The target is a BON domain-containing protein from Caldilinea.

Target sequence: MKIPFIGKSLQNFADDRLQAVARQALAADPMIPDADVFTVESAKGVIQLRGVVHSEAEKRRIETVIANALQTTGLKFERIANELRVVS

Starting binder: SKEDEEKIEIFRALADKVAENKNISEKELDKILKEVIKELEKKGASKAVLDKFISAKASAKSKKDFQRNLGNIFEGLEDEVREGFAKFKKAISN

Backbone model:
């Protein structure tokens, strides 16, 4: 029997911190008037963005703001899953 | 580029005038935008660039929506306009 060690990945993600950093980055960005309209959740290092935006430029800007903030913190993350929907 | 410089100049003029107000109303914001547009049109600013600002206001459903629309004009220029947007956001906050 080989039970004492289950070879779990060492990829531990601070999802609560990732989520908090991403949410704060949106709230603090002067070009984002109301960050509360977006849903930002992190699980297993994947930061999921959901909500409605009005252009591809806005979709890219939201992701870039989060990416830059996460890179500045040095926190490990897997990727940003940008699921923002563009309506015009 | 020249178009980018014009966009930045128009926006900074707008943001500076908006920042003179503590809690700008929709009517005051519309009036200030029209004044800035007219002033910069007289100085030779491109109508195509001025129309971007006019369209951003015309399609906006609120002050925050206008800020969002303005942000879309400056993709790739964020560092150049960040300070002005901070002034703008503060002035339109309730």
């Amino acid at each position: 029997m080989k039970i004492p060690f289950i070879g779990k990945s060492l990829q531990n993600f601070a999802d609560d911190r990732l989520q908090a950093v991403a949410r704060q980055a949106l709230a603090a960005d002067p070009m984002i008037p109301d960050a509360d309209v977006f849903t930002v959740e992190s699980a297993k290092g994947v930061i999921q963005l959901r909500g409605v935006v009005h252009s591809e430029a806005e979709k890219r800007r939201i992701e870039t703001v989060i990416a830059n903030a996460l890179q500045t913190t040095g926190l490990k993350f897997e990727r940003i899953a940008n699921e923002l929907r563009v309506v015009s | 580029s020249k178009e980018d410089e014009e966009k930045i100049e128009i926006f900074r003029a707008l943001a500076d005038k908006v920042a003179e107000n503590k809690n700008i109303s929709e009517k005051e914001l519309d009036k200030i935008l029209k004044e800035v547009i007219k002033e910069l049109e007289k100085k030779g600013a491109s109508k195509a660039v001025l129309d971007k600002f006019i369209s951003a206001k015309a399609s906006a459903k609120s002050k925050k929506d206008f800020q969002r629309n303005l942000g879309n004009i400056f993709e790739g220029l964020e560092d150049e306009v960040r300070e002005g947007f901070a002034k703008f956001k503060k002035a339109i906050s309730n």

Every structure and binding outcome here is a prediction from a modeled interface, not a measurement.

## Step 1: Position 71

We begin with G to A at position 71, and this binder is predicted to bind about as well as the starting design, our first reference. In helix 4, the glycine's backbone hydrogen-bonds to the target's R61. Alanine loses that bond but rests against the target's M31, so the two changes may cancel. We keep the glycine.

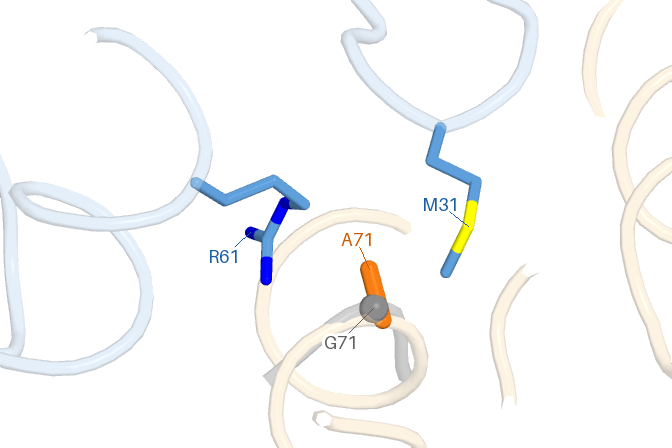
G to A at position 71, with the old residue in gray, the new one in orange, and target residues M31 and R61 in blue. Throughout, dashed lines are the polar contacts of just the one model drawn; the discussion ignores those that don't recur across predictions.

## Step 2: Position 72

In this binder, N to D at position 72 greatly boosts predicted binding. The asparagine, in helix 4, hydrogen-bonds to the target's S55 and R61. Aspartate keeps the S55 bond, settles against the target's A57 and forms a salt bridge with R61. Putting a negative charge beside that arginine, with little change in shape, probably explains the gain, even though binder R68 loses its salt bridge to target E58. This becomes the reference.

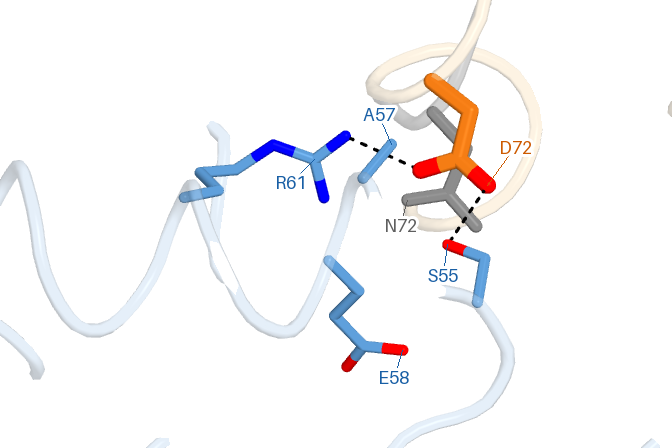
N to D at position 72, with target residues S55, A57, E58 and R61.

## Step 3: Position 82

For R to Y at position 82, predicted binding is much lower. This helix 5 arginine forms a salt bridge with the target's D29 and lies against P30 in the same target loop. The tyrosine variant cannot be placed reliably on the target, so we have no new contacts to read. Losing the positive charge opposite D29 is a plausible cause.

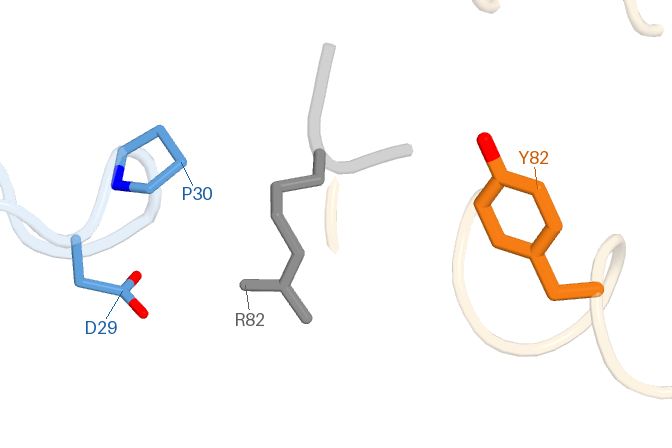
R to Y at position 82, laid onto the reference's pose, with target residues D29 and P30.

## Step 4: Position 75

If the binder takes on E to V at position 75, we expect its engagement with the target to be badly impaired. From a binder loop, the glutamate touches the target's A57 and forms a salt bridge with its R60. Valine keeps only the A57 contact.

The neighbors shift too. Binder D72 leaves A57 and sits near the like charge of target E58, binder K64 loses a salt bridge to target D34, and binder V81 leaves target M31. Binder R68 gains bonds to E58 and the backbone of target V52, apparently too little to compensate.

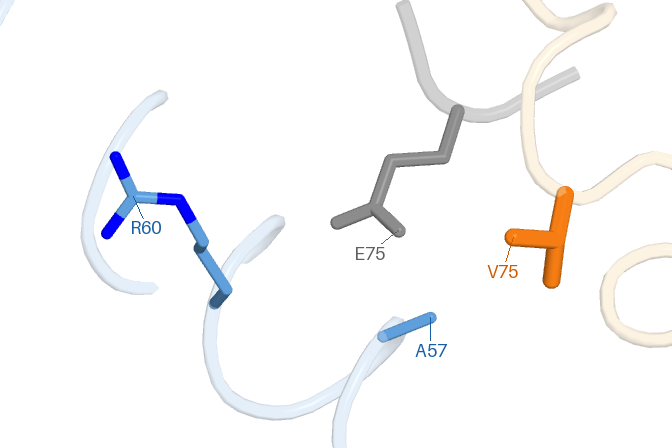
E to V at position 75, with target residues A57 and R60.

## Step 5: Position 72

When you put D to S at position 72 into the binder, predicted affinity falls sharply. Aspartate engages the target's S55, A57 and R61, whereas serine makes no lasting contact, and the backbone bond from binder G71 to R61 goes as well. Being polar is apparently not enough here: serine is uncharged and probably too short.

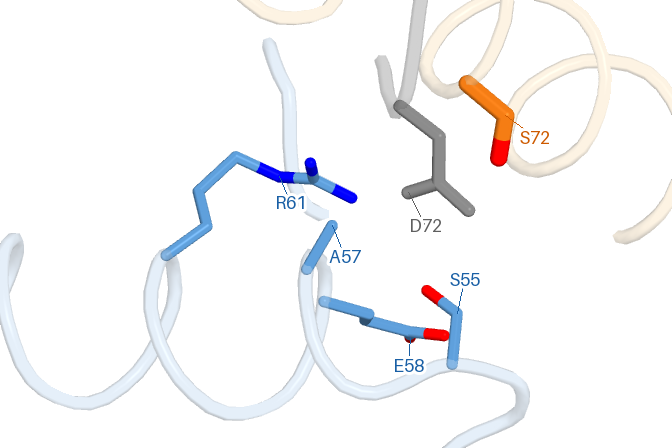
D to S at position 72, with target residues S55, A57, E58 and R61.

## Step 6: Position 67

When Q to H at position 67 is introduced, the modeled complex is about as tight as the reference. From helix 4, both side chains hydrogen-bond to the backbone of target P30 and lean on target P33. Histidine also reaches target M31, while binder V81 loses touch with it. That looks like an even trade, and we stay with glutamine.

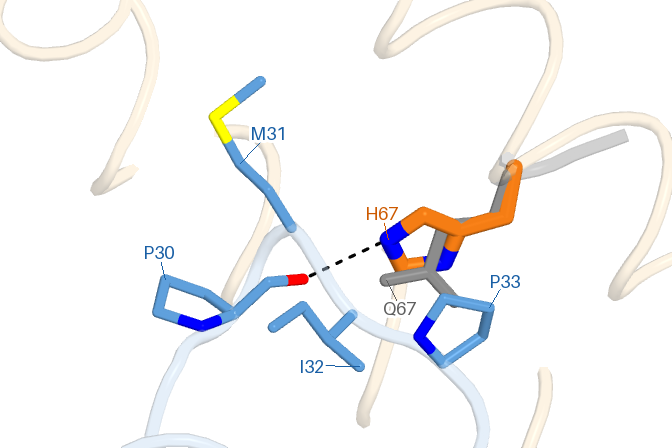
Q to H at position 67, with target residues P30, M31, I32 and P33.

## Step 7: Position 82

As for R to E at position 82, this binder is predicted to hold the target far more loosely. No dependable bound arrangement emerges. Where arginine pairs with the target's D29, glutamate would put one negative charge opposite another, so we can suspect repulsion on top of a lost salt bridge.

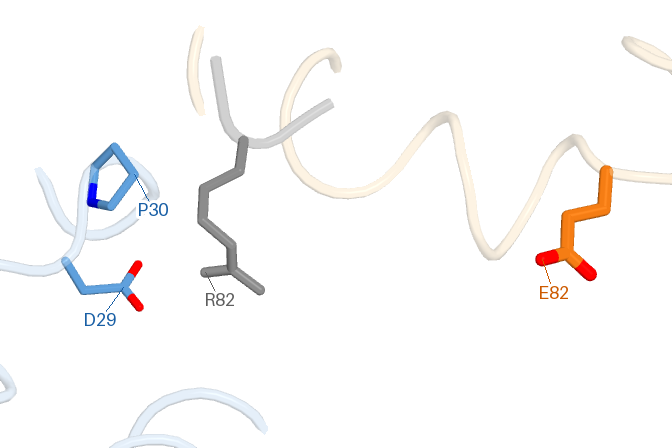
R to E at position 82, laid onto the reference's pose, with target residues D29 and P30.

## Step 8: Position 67

In this binder, Q to R at position 67 greatly reduces predicted binding. The local contacts don't explain it, since arginine keeps both the bond to target P30 and the contact with target P33. Over in helix 5, though, binder K89 loses its hydrogen bonds to the target backbone at A27, D29 and I32. That may be the cost, even as binder R68 regains its salt bridge to target E58 and binder A86 meets P30.

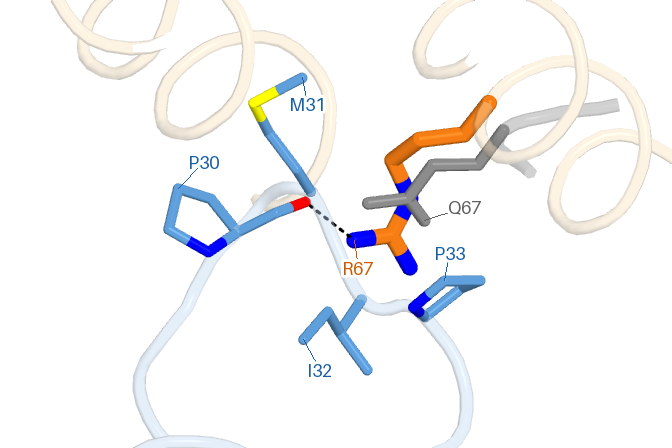
Q to R at position 67, with target residues P30, M31, I32 and P33.

## Step 9: Position 85

For F to A at position 85, computed binding is far lower. The phenylalanine extends from helix 5 to lie against the target's P30 and M31, nonpolar partners well suited to an aromatic ring. With alanine, the binder's placement becomes uncertain. A methyl group is presumably too small to cover that surface.

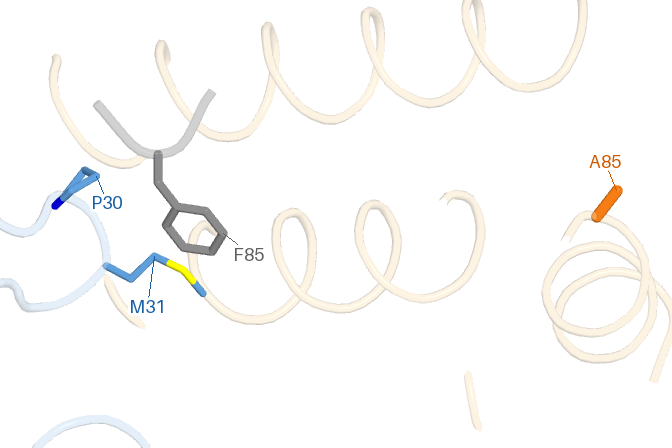
F to A at position 85, laid onto the reference's pose, with target residues P30 and M31.

## Step 10: Position 85

If the binder takes on F to D at position 85, its engagement is predicted to be severely impaired. Again we have no trustworthy complex to inspect. The mutation removes the ring from the target's P30 and M31 and offers them a charged group, which is costly to pull out of water. Both mutations here suggest a need for nonpolar bulk.

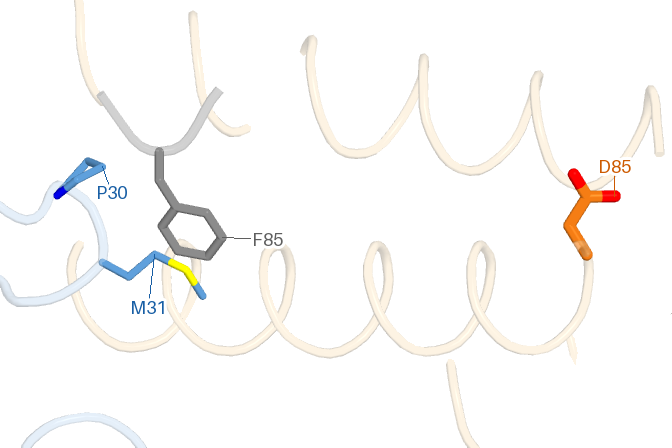
F to D at position 85, laid onto the reference's pose, with target residues P30 and M31.

## Step 11: Position 75

When you put in E to W at position 75, modeled affinity falls steeply. Tryptophan spreads across the target's A57, R60 and R61, but cannot replace glutamate's salt bridge to R60. Binder D72 also comes off A57, while binder R68 recovers its salt bridge to target E58. Touching more of the target does not seem to make up for those losses.

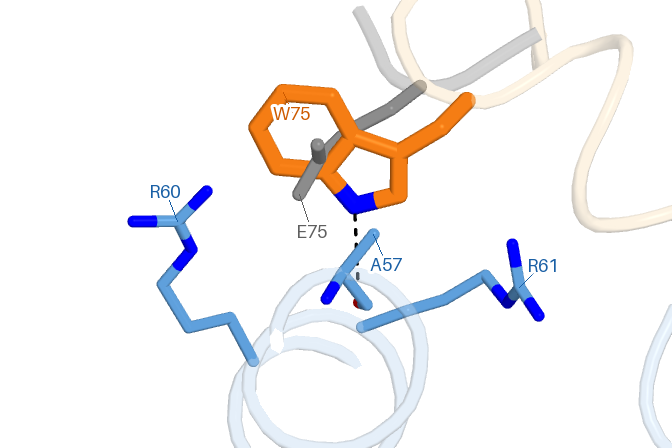
E to W at position 75, with target residues A57, R60 and R61.

## Step 12: Position 75

When E to D at position 75 is introduced, the predicted complex is much weaker. Yet aspartate keeps both the contact with target A57 and the salt bridge to target R60, so charge alone cannot be the explanation. What it shares with valine and tryptophan is that binder D72 loses its contact with A57. Perhaps glutamate's length lets it reach R60 without disturbing D72, though the contacts hardly account for so large a drop.

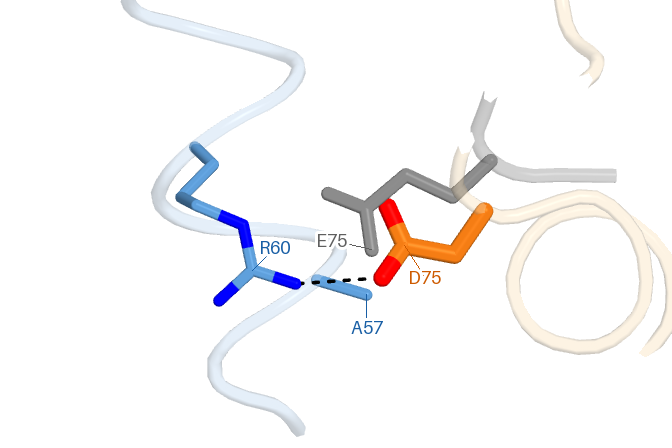
E to D at position 75, with target residues A57 and R60.

## Step 13: Position 78

Turning to E to D at position 78, the binder is predicted to bind more loosely. This helix 5 residue sits against the target's M31 both before and after, so the contacts leave the result unexplained. One possibility is that the shorter side chain offers methionine less nonpolar surface.

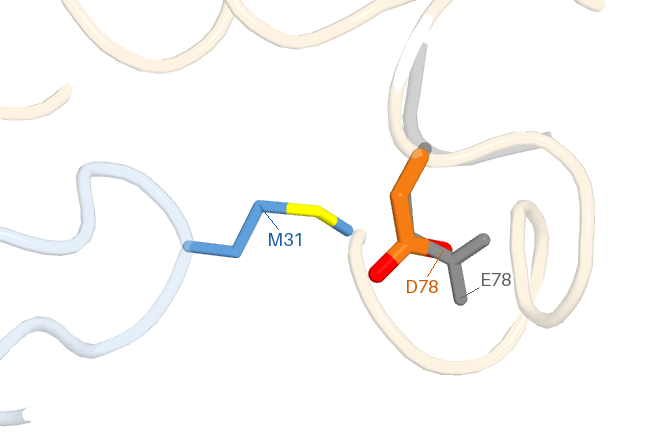
E to D at position 78, with target residue M31.

## Step 14: Position 68

In this binder, R to H at position 68 strongly reduces computed binding. The helix 4 arginine lies along the target's P33, H54 and E58 and hydrogen-bonds to H54. Histidine still touches P33 and H54, but gives up that bond and the E58 contact, which suggests it lacks the reach. Elsewhere, binder K89 loses its bonds to the backbone of target A27 and D29, and binder A86 picks up target P30.

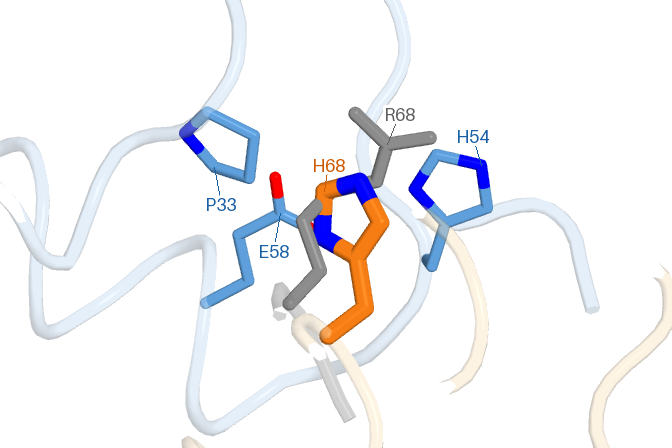
R to H at position 68, with target residues P33, H54 and E58.

## Step 15: Position 82

For R to G at position 82, expected binding is far lower, and the variant has no well-defined position on the target. Glycine leaves no side chain to pair with the target's D29 or cover its P30. Its flexibility may also loosen helix 5.

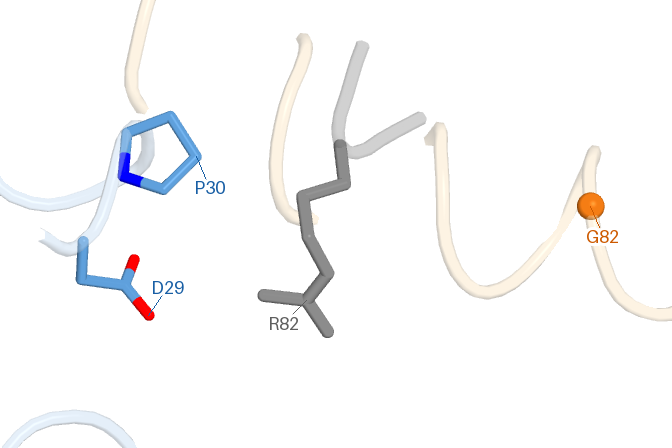
R to G at position 82, laid onto the reference's pose, with target residues D29 and P30.

## Step 16: Position 71

If the binder, now carrying D72, takes on G to A at position 71, its engagement is predicted to be enhanced. Alanine keeps glycine's backbone bond to the target's R61 and adds close contact with both R61 and the target's M31. In step 1, the same mutation loses that bond. The only sequence difference is D72, whose salt bridge may hold R61 in place. This design, with A71 and D72, becomes the reference.

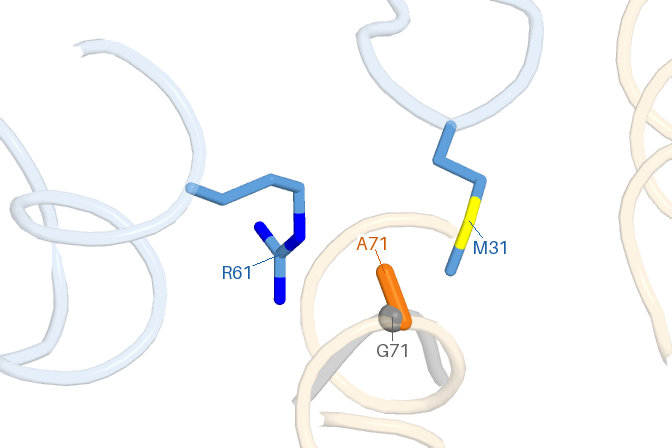
G to A at position 71, with target residues M31 and R61.

## Step 17: Position 82

When you put R to G at position 82 into this reference, predicted affinity falls a long way. As before, no convincing bound structure appears. The gain from A71 evidently cannot cover for removing the arginine that engages the target's D29 and P30.

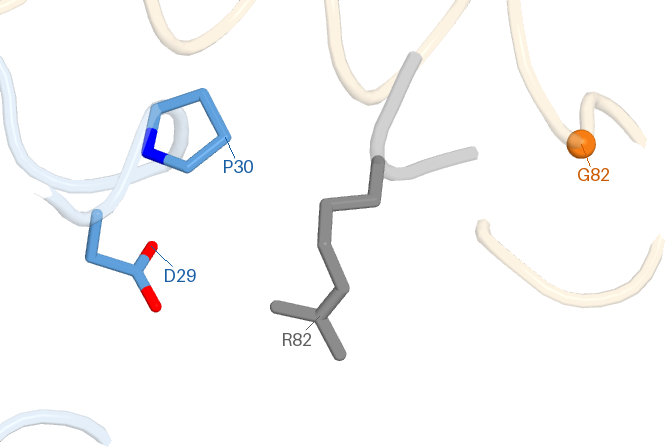
R to G at position 82, laid onto the reference's pose, with target residues D29 and P30.

## Step 18: Position 86

When A to Q at position 86 is introduced, the complex is predicted to be about as tight as before. The alanine, in helix 5, only grazes the target's P30. Glutamine makes fuller contact there, but binder K89 loses its contact with target P33. The two may offset each other, and we keep alanine.

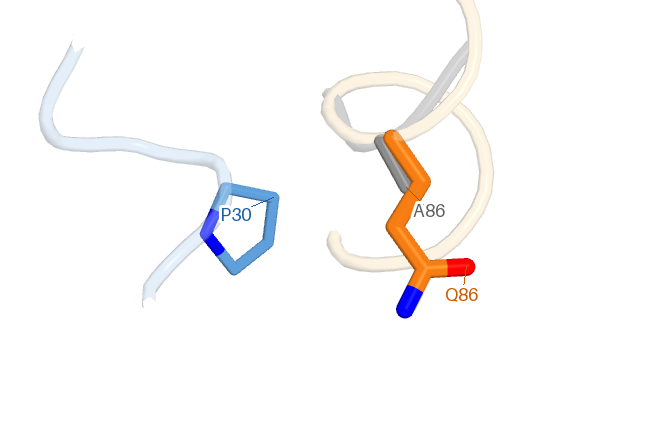
A to Q at position 86, with target residue P30.

## Step 19: Position 71

With A to Q at position 71, the binder is expected to bind much more loosely. Glutamine still touches the target's M31 and adds a hydrogen bond to its backbone, but loses all of alanine's hold on target R61. Binder D72 loses both its salt bridge to R61 and its contact with target A57, and binder V81 leaves M31. The larger side chain probably crowds a snug site.

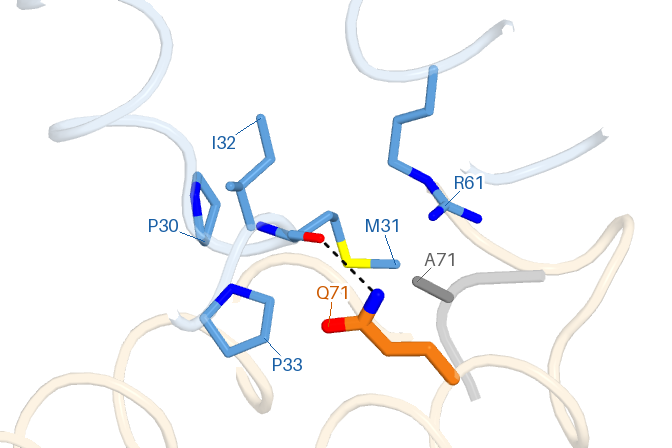
A to Q at position 71, with target residues P30, M31, I32, P33 and R61.

## What the target asks for

The best design overall comes from step 16. It carries N to D at position 72 and G to A at position 71, and is predicted to bind far more tightly than the starting design.

Final binder: SKEDEEKIEIFRALADKVAENKNISEKELDKILKEVIKELEKKGASKAVLDKFISAKASAKSKKDFQRNLADIFEGLEDEVREGFAKFKKAISN

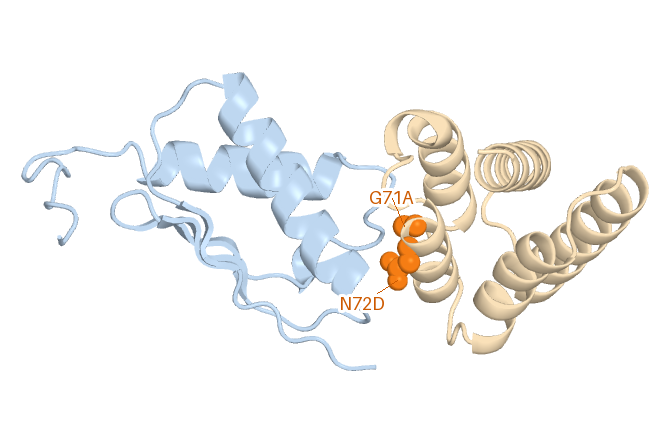
The whole final complex, with the target in pale blue, the binder in pale orange, and the changed side chains, A71 and D72, as orange spheres.

So what do the predictions favor? Opposite the target's R60 and R61, they favor acidic side chains of particular lengths: aspartate at binder position 72 and glutamate at 75, where even aspartate does poorly. Position 71 suits a small residue, with alanine helping once D72 is present and glutamine apparently too large.

Along the target's loop from D29 to P33, they favor arginine at binder position 82 to pair with D29, a large nonpolar ring at 85 against P30 and M31, and glutamate over aspartate at 78. Position 67 accepts glutamine or histidine, and 86 accepts alanine or glutamine. At 68, arginine's reach across the target's P33, H54 and E58 is preferred. Binder K64, V81 and K89 also make contact, but no step tests them directly.

The predictions argue against replacing the binder's R82 or E75, shrinking its F85, D72 or R68, and putting arginine at 67. Extra contact is favored when it leaves the neighboring salt bridges and hydrogen bonds intact.